Mutating an antibody Fv against CST complex subunit TEN1

Target, CST complex subunit TEN1: MLPRPGDFQLLWEVCSSAGTEGKTIRTVGRLSSYHARISEAILIMHHNSTLYQLAVYTALVEPFEAHLGSDYMVLGEIEATEGNIPVIQARLLMCVDGINLPLLERAIQEQRKYFQERDGRSDLETEEVK

Starting Fv, numbered sequentially along each chain: VH: QVQLVQSGAEVKKPGSSVKVSCKASGYTFDKHLISWVRQAPGQGLEYLGIIRPRYDRTNYNEKFKGRVTITADKSTSTAYMELSSLRSEDTAVYYCARSNYQLILLGISFKVWGQGTMVTVSS VL: DVVMTQSPLSLPVTLGQPASISCRSSQSLVYDDVFTYLYWFQQRPGQSPRRLIYEISNRDSGVPDRFSGSGSGTDFTLKISRVEAEDVGVYYCMQRRELTATFGQGTKLEIK

The two are predicted to dock like this:
């Protein structure tokens, strides 16, 4: 059985969220470094003139084609850390160059605004399959 | 509370090896990194290397690569540092220290330190 | 390897007066969207080192607010606004921009 798709979160939200240890998430960031010998990488994103960073454990997605400066989507489990840099145990790491990050941010924020206004709504046509 | 308790002082001859232990308590051992640092008498601090116990991944200061080996025993929550081909300039207090990070790239914060182990190398 | 150079190496200070310790790195620790890991440690006589400041300017819990860290690029400073008797010891800066941590030589702070 494949793991659940993670909720899509913006990288700075992942860095700002508390108490998310063990949660599966998806996020996007720019690959700023990769150290193959220790299976560790850094994804970054700027938001409101602040640099946010996500540390990535890459052993389970190796080998992958590492293009420094390219945008990657990562899916995996978040681990707590002392600092402002969370860790994700990557289950999927793929290049998504060409993504419009400002548009993605706006789309996610609009989606959340809609659900906040409709909190508690039930959709009977979305019965569990499988 | 987090504690790191090291093995006792050792006196060694040049050319031999020493293995220092660092027993951890007060946390989940394989969630955090253990580093080793030394301090020669009257001198500053010198980083030796680090281990990620969960996945048995290590990184060493290039200066000591080939002479230092860092291991961990998860069943006893104990990290080890072994230094071989000892020389008189290896006389130092050896410290283990814990970082709160789980990745080596981020892992050197040295929040908790062991009490130190004096290793004396003399003929 | 990144070399960390501290000055002064010996710092006699009158009780109650400010103290300032400089740390310079041989390579930038803040370069084009790369995070900086610069730390300050205190080692009191006969004790293990103790972390004071993490990530340039953040005080650890239990560290008095008279300690502050600042800097960017290659130049970093630890300041003690009013030196107290318990501040005697050796202070080290440390960087971890690369996989190998490196320490400065230490600054021995003494009360005149």
């Amino acid at each position: 059985m494949l793991p659940r798709p993670g909720d899509f979160q913006l990288l700075w939200e992942v860095c700002s969220s508390a108490g998310t240890e063990g949660k599966t998430i998806r996020t996007v960031g720019r690959l700023s470094s990769y150290h193959a010998r220790i299976s560790e990488a850094i994804l970054i994103m700027h938001h409101n003139s602040t640099l946010y960073q996500l540390a990535v454990y890459t052993a389970l997605v190796e080998p992958f084609e590492a293009h420094l400066g390219s945008d990657y989507m990562v899916l995996g489990e978040i681990e707590a850390t002392e600092g402002n840099i969370p860790v994700i145990q990557a289950r999927l790491l793929m290049c998504v160059d060409g993504i419009n990050l400002p548009l993605l941010e706006r789309a996610i924020q609009e989606q959340r605004k809609y659900f906040q206004e409709r909190d508690g709504r039930s959709d009977l046509e979305t019965e569990e399959v499988k | 509370q987090v504690q790191l308790v090291q093995s006792g002082a050792e006196v060694k001859k040049p050319g031999s090896s020493v293995k220092v232990s660092c027993k951890a308590s007060g946390y989940t051992f394989d969630k955090h990194l253990i580093s080793w640092v030394r301090q020669a008498p009257g001198q500053g601090l010198e980083y030796l290397g680090i281990i990620r116990p969960r996945y048995d991944r290590t990184n060493y200061n290039e200066k000591f690569k080939g002479r230092v080996t860092i291991t961990a025993d998860k069943s006893t929550s104990t990290a080890y540092m072994e230094l071989s081909s000892l020389r008189s300039e290896d006389t130092a207090v050896y410290y283990c220290a814990r970082s709160n990070y789980q990745l080596i790239l981020l892992g050197i914060s040295f929040k908790v330190w062991g009490q130190g182990t004096m290793v004396t190398v003399s003929s | 390897d990144v070399v960390m150079t501290q000055s002064p190496l010996s710092l006699p200070v009158t009780l109650g007066q400010p103290a300032s310790i400089s740390c310079r790195s041989s390579q930038s620790l803040v370069y084009d969207d790369v995070f900086t890991y610069l730390y300050w440690f205190q080692q009191r006589p006969g004790q293990s080192p103790r972390r004071l400041i993490y990530e340039i300017s953040n005080r650890d819990s239990g560290v008095p607010d008279r300690f502050s860290g600042s800097g960017s690029g290659t130049d970093f400073t630890l300041k003690i606004s009013r030196v107290e008797a318990e501040d005697v010891g050796v202070y080290y800066c440390m960087q971890r921009r690369e996989l190998t941590a490196t320490f400065g030589q230490g600054t021995k702070l003494e009360i005149k």

Binding was never measured, and every structure and outcome described here is a computed prediction.

Mutant 1. For VH Ile104→Phe, predicted affinity was unaltered. VH Ile104 had rested against target Ile38 and made a backbone hydrogen bond to target Glu40. Phenylalanine kept both contacts and also packed against Glu40. Elsewhere, VH Tyr55 gained a hydrogen bond to target Gln89, but VH Leu106 left target Ala55, and target Glu82 lost its bonds to VH Ser109 and VL Arg51. The gains and losses may have cancelled. The starting design remained the current lead.

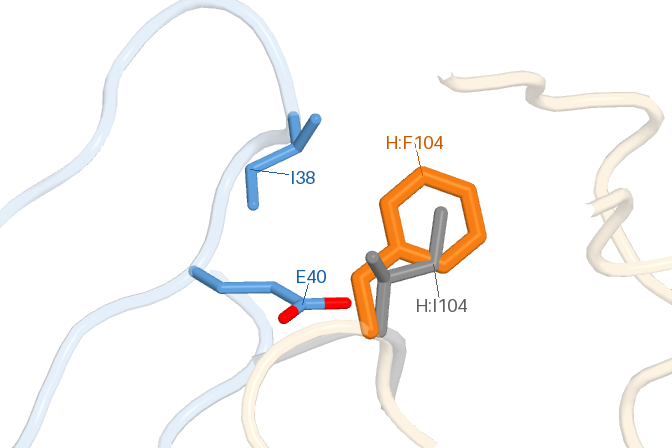
VH Ile104→Phe, with the old side chain in gray, the new one in orange, and target Ile38 and Glu40 in blue. Here and below, any dashes link polar atoms that lie close in one sampled model; the text follows the consensus of the predictions, so the two can differ.

Mutant 2. With VH Ile104→Phe + VL Asp33→Glu + VL Phe35→Asn engineered into it, the Fv was predicted to be an essentially unchanged partner. VH Phe104 behaved as before, and VL Glu33, like the aspartate, only grazed target Leu51. VL Phe35 had lain against target Ile42, Gln53 and Ile85, whereas the smaller, polar asparagine scarcely reached Gln53. Either that aromatic packing mattered little, or new contacts, such as VL Tyr31 against target Ser33, made up for it. None of the mutations was kept.

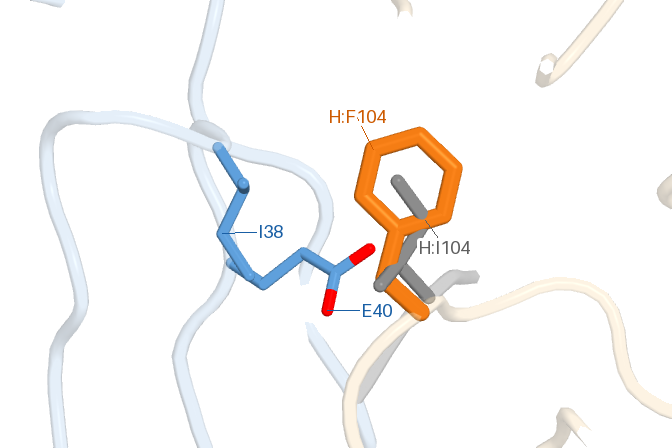
VH Ile104→Phe in mutant 2, beside target Ile38 and Glu40.

Mutant 3. With the current lead as the baseline, VH Tyr101→Ser raised predicted affinity. The tyrosine had packed against target Thr81 and Glu82, while serine merely brushed Thr81. VL Phe35 lost contact with target Ile42, but VL Asp60 also ceased to lie close to target Glu82. Removing the bulky ring may have let the Fv settle with less repulsion between these two carboxylates. This mutant became the current lead.

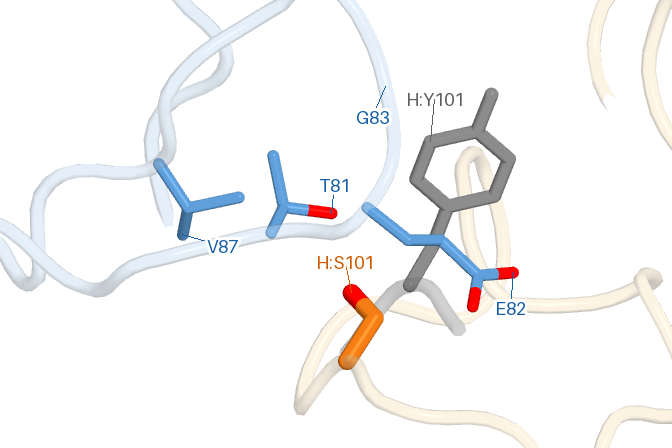
VH Tyr101→Ser with target Thr81, Glu82, Gly83 and Val87.

Mutant 4. VH Leu103→Phe was, by prediction, a probable wash. The leucine had occupied a largely nonpolar patch on the target's strands, touching Glu40, Ala55, Tyr57 and Val87. Phenylalanine retained these neighbors and added target Val56, while VH Ser101 picked up packing and a backbone hydrogen bond with target Glu82. The patch apparently had room for a ring, although leucine seemed to fill it well enough and was retained.

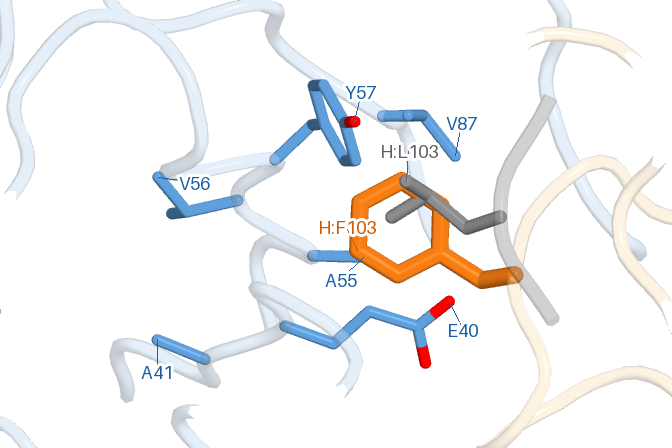
VH Leu103→Phe among target Glu40, Ala55, Val56, Tyr57 and Val87.

Mutant 5. As a result of VH Arg52→Met + VH Leu103→Trp, computed affinity decreased. VH Arg52 had leaned on target Tyr57, and methionine found no lasting partner. Tryptophan touched the same target residues as phenylalanine had at VH 103. The larger indole may have fitted less comfortably, or the lost Tyr57 contact may have mattered in this combination, but the two effects could not be separated. The current lead stood.

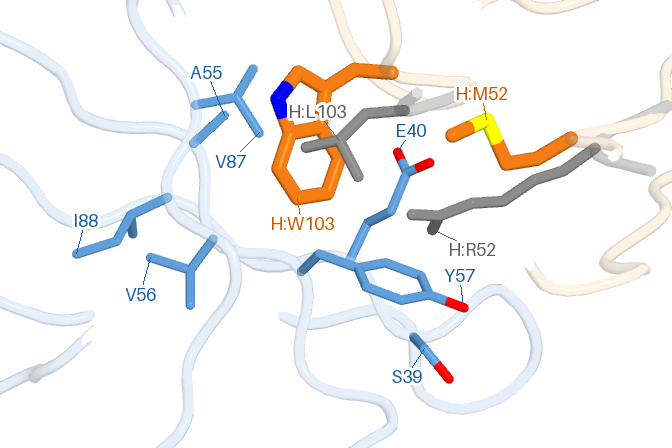
VH Arg52→Met + VH Leu103→Trp near target Glu40, Ala55, Val56, Tyr57 and Val87.

Mutant 6. For VH Thr58→Trp + VH Asn100→Arg + VL Leu99→Tyr, predicted affinity was compromised. VH Trp58, like the threonine, only skimmed target Arg37 and Ile38. VH Asn100 had hardly reached target Glu82, whereas arginine packed against it and formed a salt bridge with target Glu21. VL Tyr99 preserved the leucine's contact with target Ile38 and added packing and a hydrogen bond with target His35. These apparent gains did not explain the decline, and the mutant was dropped.

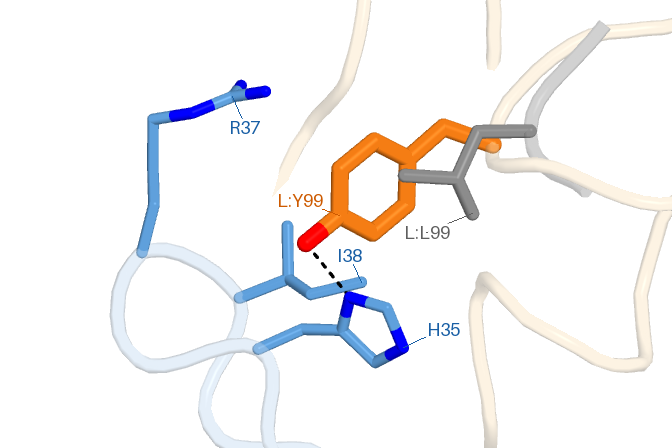
VL Leu99→Tyr beside target His35, Arg37 and Ile38.

Mutant 7. Once VH Arg57→Gln + VH Leu103→Arg was introduced, the Fv was predicted to be a looser partner. VH Gln57 kept the hydrogen bond to target Ser39 but gave up packing against target Ile38, as did VL Leu99. VH Arg103 still touched target Ala55 and Val87 and reached Ile85, but lost Glu40 and Tyr57. Placing a charge on this nonpolar patch was a plausible cost, which a new salt bridge from VH Arg52 to target Glu40 apparently failed to repay. Neither mutation was carried forward.

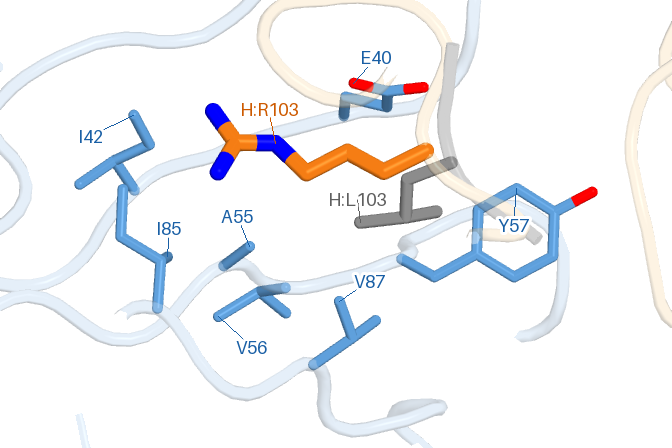
VH Leu103→Arg among target Glu40, Ala55, Tyr57, Ile85 and Val87.

Mutant 8. Relative to the current lead, VH Arg52→Glu kept modelled affinity near baseline. The arginine's contact with target Tyr57 disappeared, and glutamate made no stable replacement. The Fv shifted on the target, and VH Arg57 traded its hydrogen bond to target Ser39 for one to the Ile38 backbone and a salt bridge with Glu40. VL Phe35 also regained target Ile42. Tolerance of a full charge reversal suggested that VH Arg52 was dispensable, perhaps because its neighbors could compensate. The current lead was unchanged.

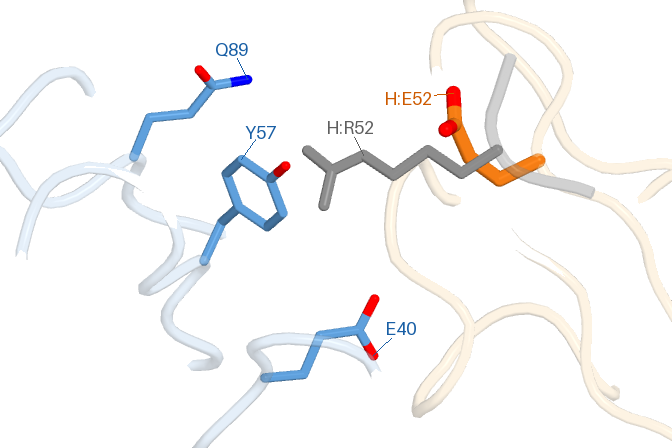
VH Arg52→Glu with target Glu40, Tyr57 and Gln89.

Mutant 9. VH Arg52→Thr + VL Asp33→Glu was computed to be a probable improvement. The short threonine gave up the arginine's contact with target Tyr57 and lay just within reach of target Glu40. VL Asp33 had lacked a consistent partner, but glutamate, longer by a methylene group, formed a hydrogen bond to target His46. That reach may have helped, although the same mutation had made no such bond in mutant 2, and neither change was tested alone. Both passed into the new current lead.

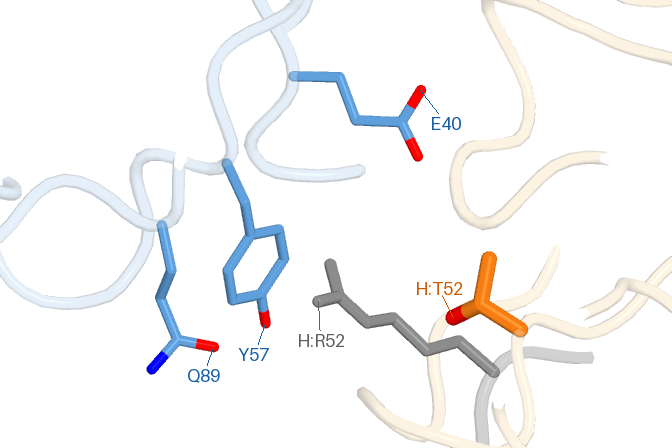
VH Arg52→Thr with target Glu40, Tyr57 and Gln89.

Mutant 10. After VH Thr58→Gln + VH Asn59→Asp + VL Glu33→Gln, predicted affinity held. VH Gln58 lost the threonine's backbone hydrogen bond to target Arg37, and VL Gln33 lost the bond to target His46. In exchange, VH Asp59 turned the asparagine's glancing contact with target Arg37 into a salt bridge and packed against target Ile38. VH Arg57 also bonded to the target Arg37 backbone. One set of polar contacts seemed to have replaced another of similar worth, and the mutant was not adopted.

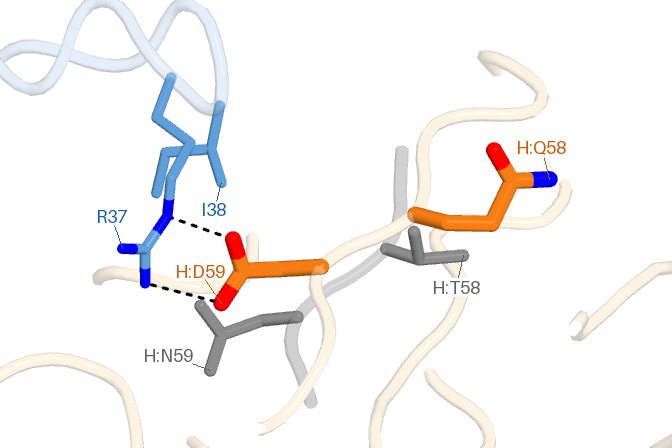
VH Thr58→Gln + VH Asn59→Asp beside target Arg37 and Ile38.

Mutant 11. For VH Arg57→Gln + VH Gln102→Leu + VH Leu106→Gly, predicted affinity was improved. VH Gln57 stayed against target Ile38 but lost the hydrogen bond to Ser39. VH Leu102 gave up the glutamine's hydrogen bond to target Glu79, yet still packed there and extended onto Val87 and Gln89. VH Gly106 surrendered most of the leucine's contact with target Ala55 and Ile85. Meanwhile, VH Leu103 reached target Val56, and VL Glu98 formed hydrogen bonds to target Ser33 and His35. Broader nonpolar packing and a more flexible CDR-H3 may together have seated the Fv better. All three mutations were carried forward as the current lead.

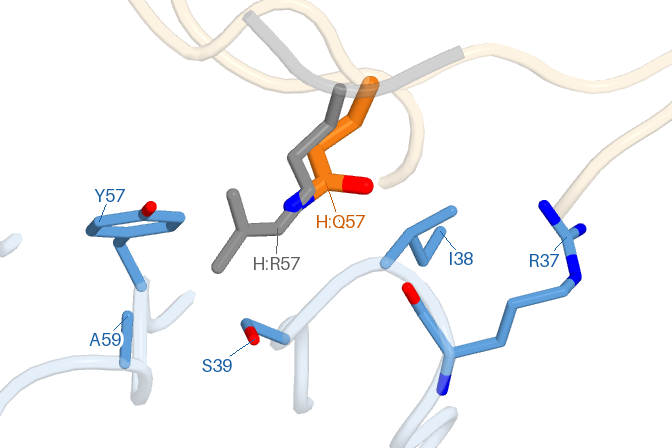
VH Arg57→Gln near target Arg37, Ile38, Ser39 and Tyr57.

Mutant 12. With VH Ile104→Asn built in, the Fv was predicted to be a far looser partner. VH Ile104 had made a backbone hydrogen bond to target Glu40, but the mutant could not be placed reliably on the target, so its contacts were unknown. Asparagine could in principle have made the same backbone bond. Since phenylalanine had been tolerated in the starting design, a bulky hydrophobic side chain may have been needed to hold the loop in shape. Isoleucine was retained.

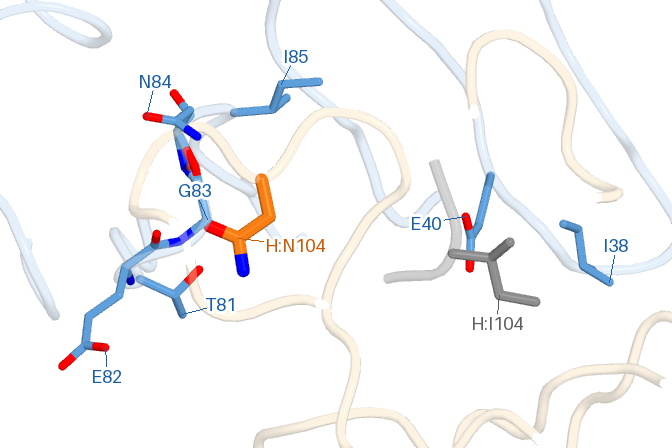
VH Ile104→Asn, laid onto the earlier design's pose, with target Ile38, Glu40 and Thr81 through Ile85.

Mutant 13. Against the current lead, VH Leu103→Arg + VH Ile104→Phe sharply lowered predicted affinity. The original pair had covered the target patch around Ala55, Val56, Tyr57 and Val87 and supplied a backbone bond to target Glu40. No dependable binding arrangement emerged for the mutant. Arginine was the likelier cause, since it had also featured in the decline of mutant 7, whereas phenylalanine alone had been neutral, albeit in an earlier design. The pair was discarded.

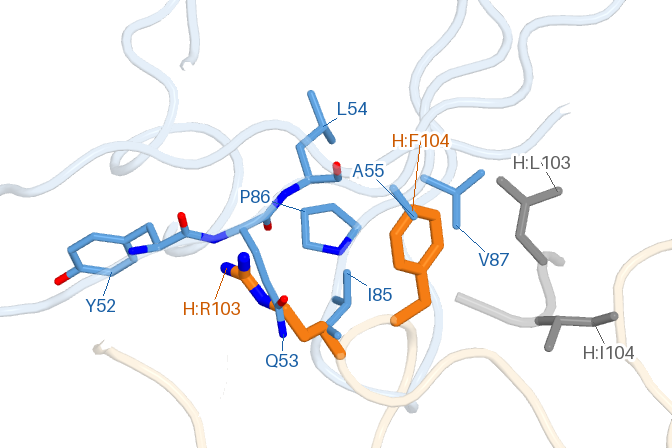
VH Leu103→Arg + VH Ile104→Phe, laid onto the earlier design's pose, with target Gln53, Ala55, Ile85 and Val87.

Mutant 14. VH Leu105→Tyr was modelled as a probable impairment. The leucine had nestled among target His35, Glu40, Ala41 and Ile42. Tyrosine kept the backbone hydrogen bond to Glu40 and the contacts with His35 and Ile42, but exchanged packing against Glu40 and Ala41 for target Ser33. The Fv shifted, and although VH Asn100 bonded to the target Glu82 backbone, VH Thr58, Leu102 and Leu103 lost contacts with target Arg37, Gln89 and Val56, respectively. The ring was probably too large to fit without displacing its neighbors. The current lead stood.

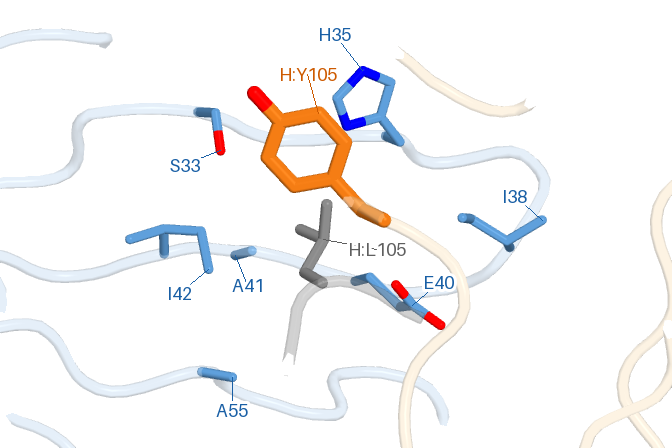
VH Leu105→Tyr among target Ser33, His35, Glu40, Ala41 and Ile42.

Mutant 15. As a result of VH Tyr55→Phe + VH Ile104→Val + VH Leu105→Ser, computed affinity decreased greatly. VH Tyr55 had packed against target Tyr57 and hydrogen-bonded to Gln89, while VH Ile104 and Leu105 had both made backbone bonds to target Glu40. The mutant's position was too uncertain to reveal new contacts. Phenylalanine lacked the tyrosine's hydroxyl, valine reduced the loop's hydrophobic bulk, and serine was presumably too small and polar to replace leucine against target His35 and Ile42. Any of these could have contributed, and none was kept.

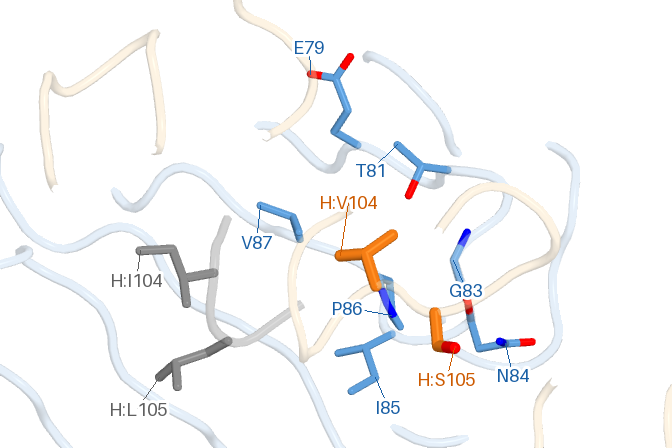
VH Ile104→Val + VH Leu105→Ser, laid onto the earlier design's pose, with target Glu79, Thr81, Asn84, Ile85 and Val87.

The best design overall was mutant 11, whose predicted binding was far better than that of the starting Fv. It carried VH Arg52→Thr + VH Arg57→Gln + VH Tyr101→Ser + VH Gln102→Leu + VH Leu106→Gly + VL Asp33→Glu.

Final Fv: VH: QVQLVQSGAEVKKPGSSVKVSCKASGYTFDKHLISWVRQAPGQGLEYLGIITPRYDQTNYNEKFKGRVTITADKSTSTAYMELSSLRSEDTAVYYCARSNSLLILGGISFKVWGQGTMVTVSS VL: DVVMTQSPLSLPVTLGQPASISCRSSQSLVYDEVFTYLYWFQQRPGQSPRRLIYEISNRDSGVPDRFSGSGSGTDFTLKISRVEAEDVGVYYCMQRRELTATFGQGTKLEIK

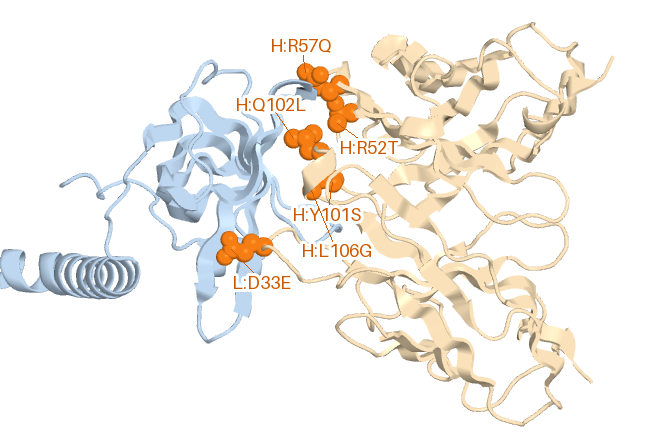
The whole final complex, with the target in pale blue, the Fv in pale orange and side chains that differ from the start as orange spheres.

Against this target, the predictions favored a hydrophobic CDR-H3 stretch laid across the strands. VH Leu102 covered target Glu79, Val87 and Gln89, VH Leu103 filled the patch around target Ala55 and Tyr57, and VH Leu105 sat against target His35 and Ile42. Backbone hydrogen bonds tied VH Ile104 and Leu105 to target Glu40. Leucine or phenylalanine suited VH 103, isoleucine or phenylalanine suited VH 104, and leucine suited VH 105. Smaller residues were favored nearby, namely serine at VH 101 and, in combination with other mutations, threonine at VH 52 and glycine at VH 106.

Around this core, the favored design offered complementary polar groups. VH Lys31, Arg54 and Lys111 paired with target Glu21, Glu79 and Glu82, respectively. Hydrogen bonds joined VH Tyr55 to target Gln89, VH Thr58 and Asn59 to target Arg37, and VL Glu98 to target Ser33 and His35, although extra salt bridges had not reliably improved predicted affinity. The predictions argued against asparagine at VH 104 and tyrosine at VH 105, and, on the weaker evidence of combined mutations, against arginine or tryptophan at VH 103 and serine at VH 105.